Researcher: The binder covers a patch of strands and flanking loops on an MmcQ/YjbR family DNA-binding protein from Actinomycetota.

The target is: MLGLDDLRAYANALPEVEEKTHFRLPSFAVRGEPFAGLERGETTAIVAVDRETAGAAVAEDPATYEEVWRNAGRPIWVGVRVRLASVPAERLRELVEAAWRNKAPNRVVAAYDAER

The starting antibody Fv is: VH: QVQLQQSGPRLVRPSQTLSLTCAISGDSVGFNSRYWSWIRQSPSRGLEWLGRTFYNKKWIDDYAVSVKSRITVNPDTSRNQFTLQLNSVTPEDTALYYCARTPHIFNTGLHALDYWGQGTLVTVSS VL: QSALTQPASVSGSPGQSITISCTGTSSDVGDLDYVSWYQQHPDKAPKVLLYEVDERHSGVSSRFSGSKSGNTASLTISGLQAEDQADYHCSSYASGSVIVFGGGTKLTVL

Modelled complex:
Amino acid sequence: MLGLDDLRAYANALPEVEEKTHFRLPSFAVRGEPFAGLERGETTAIVAVDRETAGAAVAEDPATYEEVWRNAGRPIWVGVRVRLASVPAERLRELVEAAWRNKAPNRVVAAYDAER
Amino acid sequence: QVQLQQSGPRLVRPSQTLSLTCAISGDSVGFNSRYWSWIRQSPSRGLEWLGRTFYNKKWIDDYAVSVKSRITVNPDTSRNQFTLQLNSVTPEDTALYYCARTPHIFNTGLHALDYWGQGTLVTVSS
Amino acid sequence: QSALTQPASVSGSPGQSITISCTGTSSDVGDLDYVSWYQQHPDKAPKVLLYEVDERHSGVSSRFSGSKSGNTASLTISGLQAEDQADYHCSSYASGSVIVFGGGTKLTVL
């Protein structure tokens, strides 16, 4: 079973990441932009990937992944919801990194890639 | 700690423009998934949401129908603040004005106004 | 007037529980879980108590709880205390709209 410690480990392996608590829920941000966090009940996570990445994940396993939109007076794209009980560890790590790439400044991503 | 500090004149004459400023500390007006709103309160109308601005790939504004023809909410990232302009005011615009934040909707889906400015009573009178 | 209907006033004695209702439609209260509650003391800005119907904001006492049934959301205050005397406002997002408020409820602690 994957949980907060796994999400935290994957997020903190990436540069410029800060853990925050928003409304009693853990989240991870890069340069002030949230990209991964737990939902209420802590059985699911949201990772802020683009729509193409979310769509691919849903197509792989619609029981584990769900596209997320928020209604804030208008539809706002958020990312993909991930069921922690069923997501493979490698896949969660990949999605967390994809979310970080989607939210991080280009220069931060370039510096990370240059060191690898 | 997020804080919202309001400033602006307390007396405005009819037909003039009401202008208020909300300065932000502990957050950035330009961060994605933050909504920056103006609300007013009067005995006759209670709390009334007027409008908001927020950044999502570009600046987006939403205004209440009741004031849509007269209102502008402008962000200023260099000063980390946002302003209310309400044109052509009448005595019915006399109210206590608040700025407020709606935090990101990322992993919580939250749509509450979690931090409010201190309030500015604006009187519209000749 | 207000998009959401609240009783104008409620009262209770110290130690009692009271409930304040907030009634809307399926499109703002019934089908969405975005109801929030605010407490406002005289001459102060509103302060968020609850969001998403039943989640307490940081630092809010567990004496405050929320629920929803059909098109009506409810705020319950248990163990009523003198400092709970205030105005209480509900809000939600409306379909095709942004934020709408209830008319407010004045709570008197006798």

Modeller: Every structure here is computed, so every effect on binding is a prediction, not a measurement. Numbering is sequential along each chain. Binder residues are marked VH or VL; the others are the target's. Each trial is compared with the best design so far, the parent sequence.

Researcher: Does VH Y35L+H111F help or hurt?

Modeller: It is predicted to help, and both edits carry forward. In CDR-H3, VH F111 lies against N71 and A72, where histidine had no steady contact. That added packing may outweigh the looser fit of VH L35 against A72.

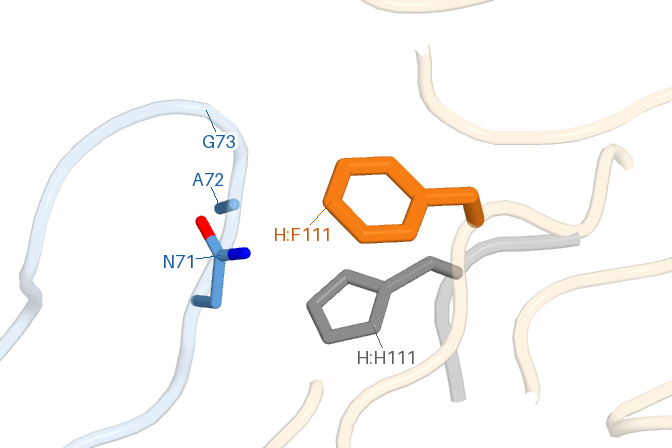
VH H111F beside N71, A72 and G73, with the old side chain gray, the new orange and target residues blue. Each close-up shows one of several predicted models, with close polar atoms joined by dashes; the text counts only contacts that most of the models share.

Researcher: Imagine the parent sequence with VH R52M+F111H. How does affinity compare?

Modeller: Predicted affinity is far lower, with no reliable pose. VH R52 had hydrogen-bonded to the A72 backbone. Since the starting design docks with VH H111, losing the arginine is the likelier cause.

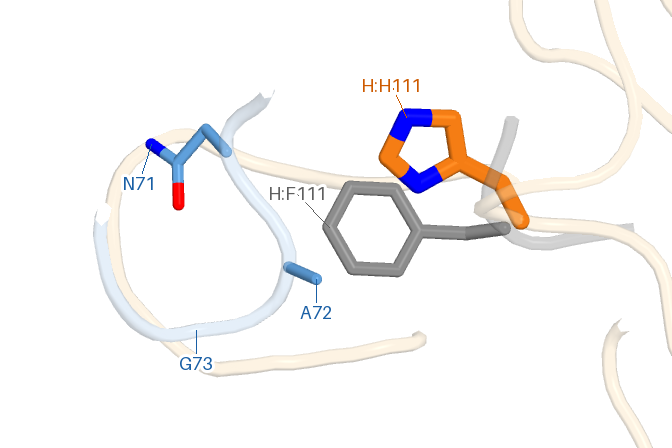
VH F111H beside N71, A72 and G73.

Researcher: Does VH L35F+F106L+T108G bind less or more avidly?

Modeller: More avidly in the prediction, and it becomes the parent sequence. The VH F35 ring covers A72 and I76. VH L106 still fits against target P34, F35, I46 and V78, keeping its backbone bond to R70, while VH G108 only grazes the surface. Better nonpolar packing is plausible, but no single edit can take credit.

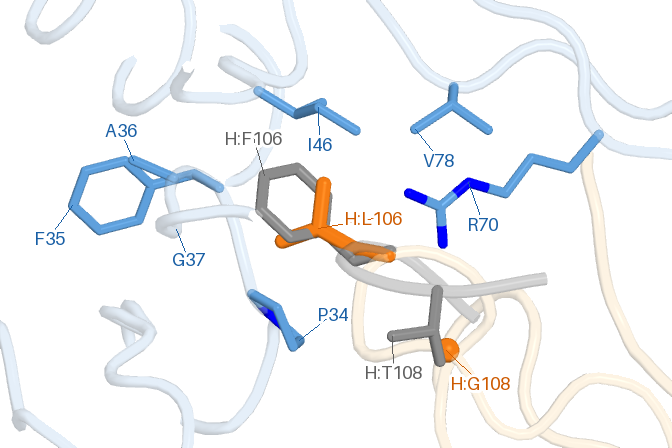
VH F106L+T108G with target P34, F35, I46, R70 and V78.

Researcher: Say whether VH F31T+S33Y + VL Y51L raises binding.

Modeller: It doesn't; predicted binding falls. VH Y33 reaches I76, but VH T31 loses the ring's packing on G32 and E33, and neighbouring hydrogen bonds disappear. VL L51 also lacks tyrosine's bond to the F23 backbone.

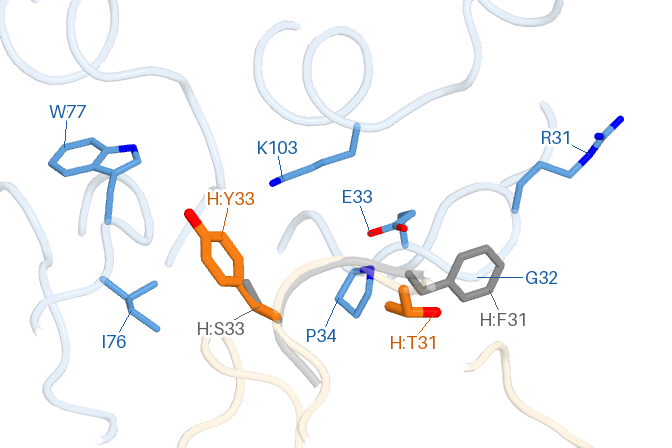
VH F31T+S33Y with G32, E33 and I76.

Researcher: Does VH F35L+P103H + VL D54E lose or gain affinity?

Modeller: It loses predicted affinity, and the pose moves. The VH edits give up packing on A72, I76 and F23. VL E54 keeps its charge but loses the R40 salt bridge, perhaps through its extra length or the shift.

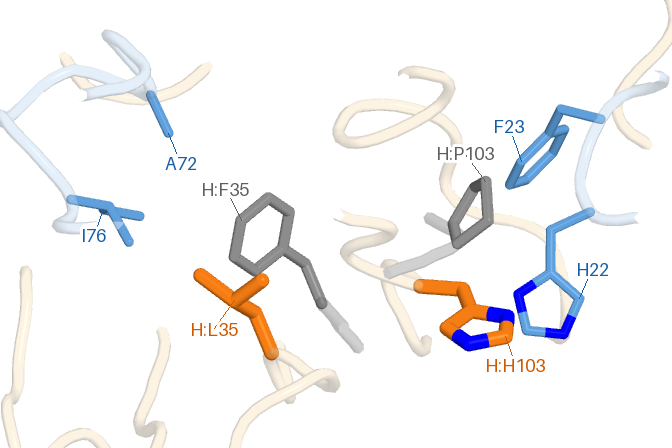
VH F35L+P103H with H22, F23, A72 and I76.

Researcher: Does VH N32S+N107H+F111G help or hurt?

Modeller: Neither, as modelled, so the parent sequence stays. VH S32 keeps the hydrogen bonds to E33. VH H107 adds packing and a bond to S27, possibly offsetting removal of the VH F111 ring from A72 and G73.

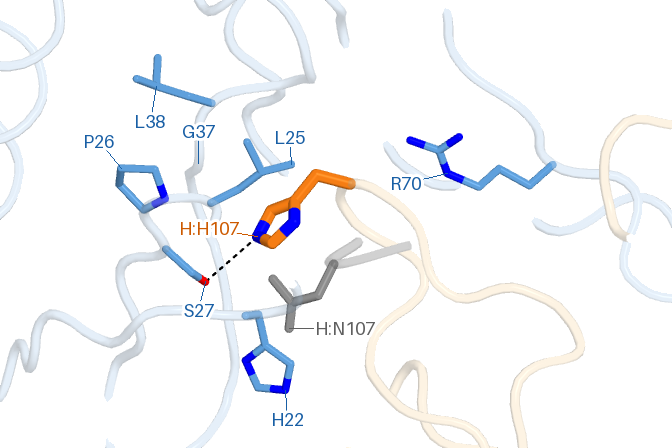
VH N107H with H22, L25, S27 and G37.

Researcher: Suppose only VH R52I+G108Y changes. How does affinity compare?

Modeller: It is predicted to be far lower, and no dependable pose emerges. Isoleucine cannot make arginine's bond to A72, and tyrosine may crowd the glycine's space. Both replacements of VH R52 accompany a collapse, though neither comes alone.

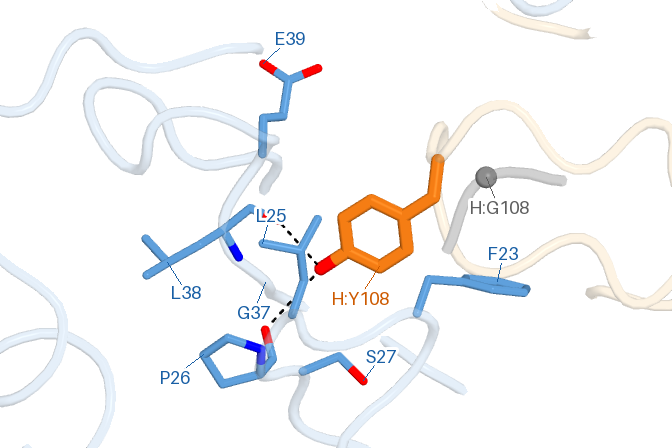
VH G108Y with F23, L25, S27 and L38.

Researcher: Is VH I105N + VL S58Y less or more avid?

Modeller: About equally avid by prediction, and it isn't kept. VH N105 loses the backbone bond to R70 and packing on I76 and V78, while VL Y58 merely brushes F23. New contacts with N71 appear elsewhere, but hardly explain the tolerance.

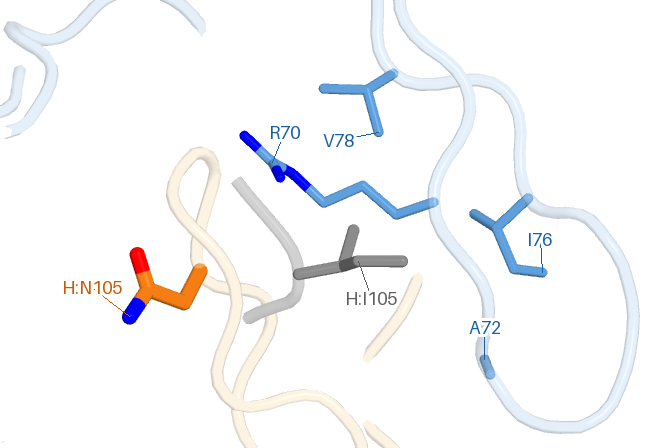
VH I105N with R70, I76 and V78.

Researcher: Does VH F31Y+G108D raise binding?

Modeller: No, computed binding is flat and the parent sequence stands. VH Y31 bonds to the R31 backbone and VH D108 pairs with R40, but E33 loses a hydrogen bond and a salt bridge. These polar exchanges may cancel.

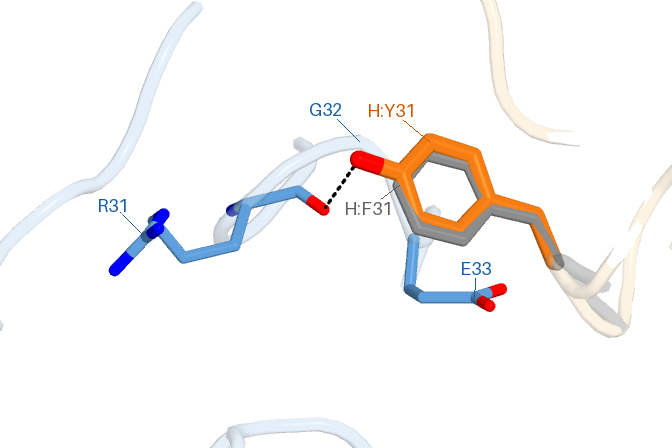
VH F31Y with R31, G32 and E33.

Researcher: Does VL Y34K+H57L lose or gain affinity?

Modeller: It gains predicted affinity and becomes the parent sequence. Both edited residues touch the target less. However, VH D114 now hydrogen-bonds to H22, VH Y115 rests against H22, and VL S58 bonds to the T21 backbone. The benefit may be indirect, letting neighbours settle onto this loop.

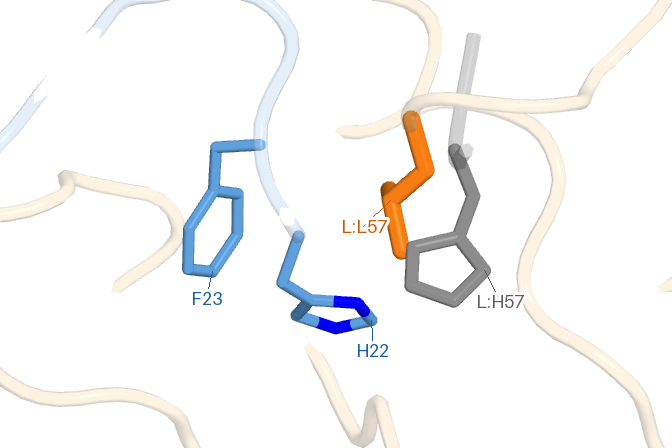
VL H57L with H22 and F23.

Researcher: Does VH F31R+N107H help or hurt?

Modeller: It hurts predicted binding. VH R31 retains contact with G32 and E33. VH H107 leaves F23 for L25, G37 and L38, while VH L106 loses target F35. The larger histidine may disturb its neighbour's fit.

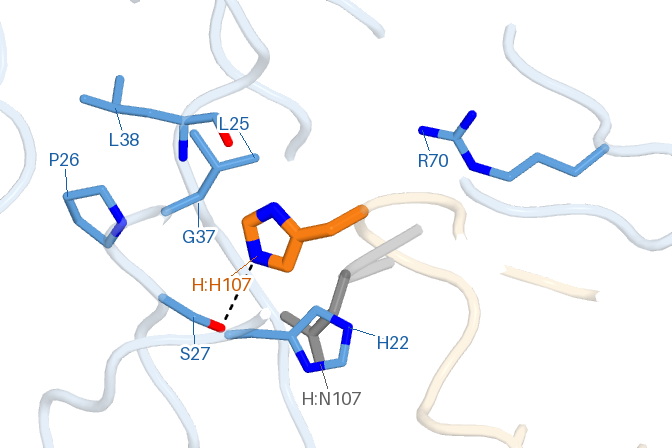
VH N107H with L25, S27, G37 and L38.

Researcher: Imagine VH D61Y+P103H. Where does affinity stand?

Modeller: Far below the parent sequence, by prediction. VH position 61 only skims R74 either way. VH H103 loses proline's packing on F23, the pose shifts, and contacts with P34, R74 and I76 go. The rigid proline may hold CDR-H3 in shape.

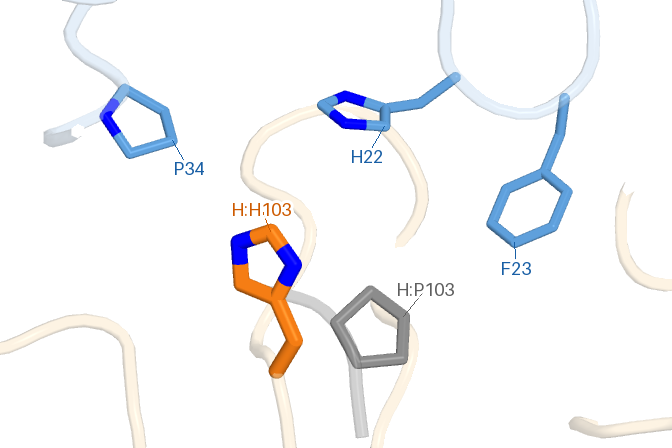
VH P103H with H22, F23 and P34.

Researcher: Does VH N107H+L110P bind less or more avidly?

Modeller: Less avidly, as modelled. VH H107 bonds to the L38 backbone instead of S27, and VH P110 keeps A72 but loses R70. VH D114 and VH Y115 release H22, suggesting a distorted loop.

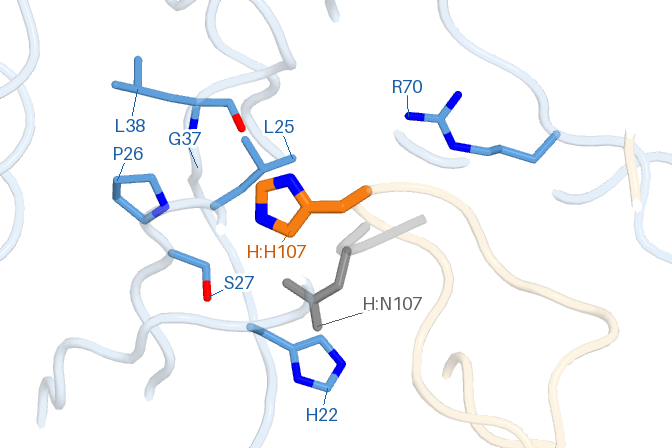
VH N107H with H22, S27, L38 and R70.

Researcher: Say whether VH N32Y + VL Y93Q raises binding.

Modeller: No, it lowers predicted binding. VH Y32 adds packing on E33 and K103, and VL Q93 bonds to N71, while VH N107 loses its bond to S27. The contacts don't clearly explain the decline.

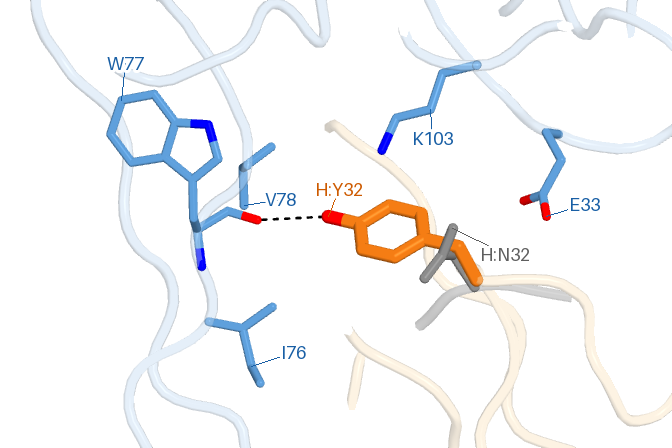
VH N32Y with E33, W77 and K103.

Researcher: Does VH I105P+N107H + VL L57P lose or gain affinity?

Modeller: A loss is predicted. VH P105, lacking a backbone NH, loses the R70 bond along with packing on I76 and V78. VH H107 drops the S27 bond, and VL P57 makes no steady contact. The prolines may constrain their loops unfavorably.

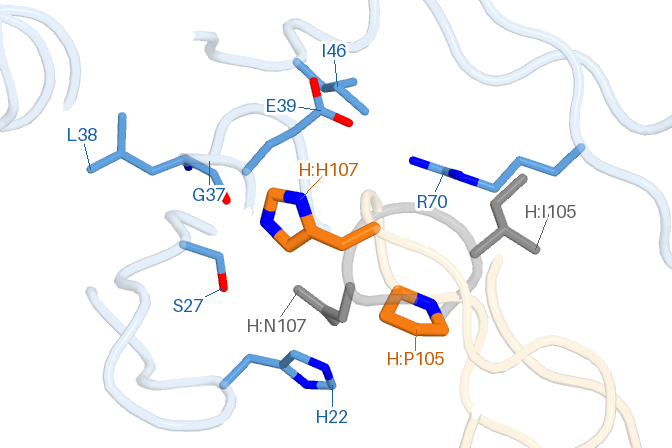
VH I105P+N107H with H22, S27, G37 and R70.

Researcher: Does VH Y115E + VL L57A help or hurt?

Modeller: It is expected to hurt. VL A57 settles against F23, but VH E115 loses tyrosine's packing on H22, and the VH D114 bond goes too. An aromatic face probably suits that histidine better.

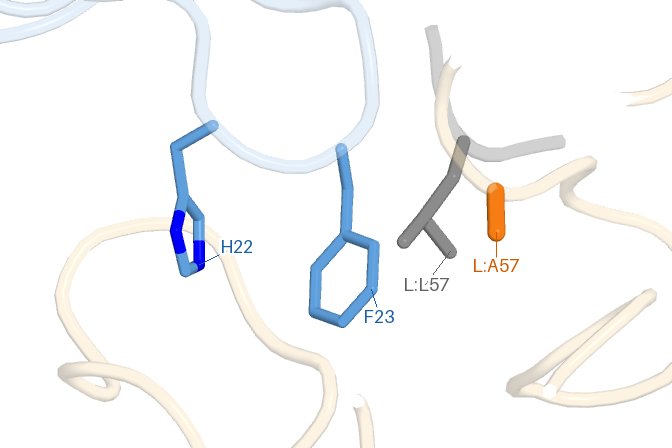
VL L57A with H22 and F23.

Researcher: Picture VH N32S+N107H+L110P. How does affinity compare?

Modeller: Predicted affinity is lower. VH S32 adds bonds to E33 and K103, but VH H107 loses its S27 bond and VH P110 leaves R70 and A72 for F23. The shifted pose sacrifices packing on P34, I76 and V78, which the new bonds apparently cannot repay.

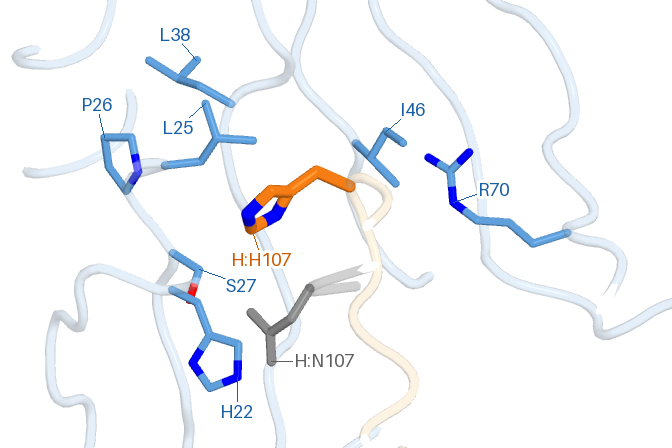
VH N107H with L25, S27 and L38, the old binder laid onto the new pose.

Researcher: Which design is best overall?

Modeller: The one carrying VH Y35F+F106L+T108G+H111F + VL Y34K+H57L. It is predicted to bind far better than the start, with a confidently modelled interface.

Its sequence is: VH: QVQLQQSGPRLVRPSQTLSLTCAISGDSVGFNSRFWSWIRQSPSRGLEWLGRTFYNKKWIDDYAVSVKSRITVNPDTSRNQFTLQLNSVTPEDTALYYCARTPHILNGGLFALDYWGQGTLVTVSS VL: QSALTQPASVSGSPGQSITISCTGTSSDVGDLDKVSWYQQHPDKAPKVLLYEVDERLSGVSSRFSGSKSGNTASLTISGLQAEDQADYHCSSYASGSVIVFGGGTKLTVL

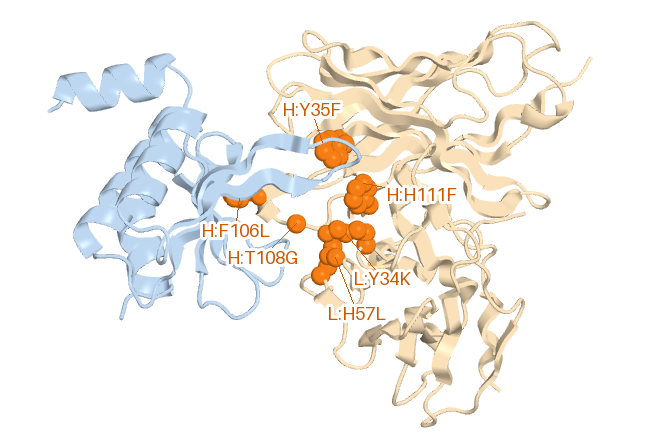
The final complex, target pale blue and binder pale orange, with side chains that differ from the start as orange spheres.

Researcher: What does this target want from a binder?

Modeller: The predictions favor nonpolar packing surrounded by polar anchors, though grouped edits leave individual roles inferred. VH L106 sits on the strands, aromatic VH F35 and VH F111 cover A72, and VH P103 and VL Y51 meet F23. Around them, VH R52 bonds to the A72 backbone, while VH D114 and VH Y115 hold H22. Complementary charges pair VH R34 with E33, VH D62 with R74, and VL D54 and VL E55 with R40.

They disfavor variants that replace VH R52, VH P103 or VH Y115, or add prolines to CDR-H3. VH N107H never accompanies a predicted improvement despite its new contacts, so judge an added contact by what the rest of the interface gives up.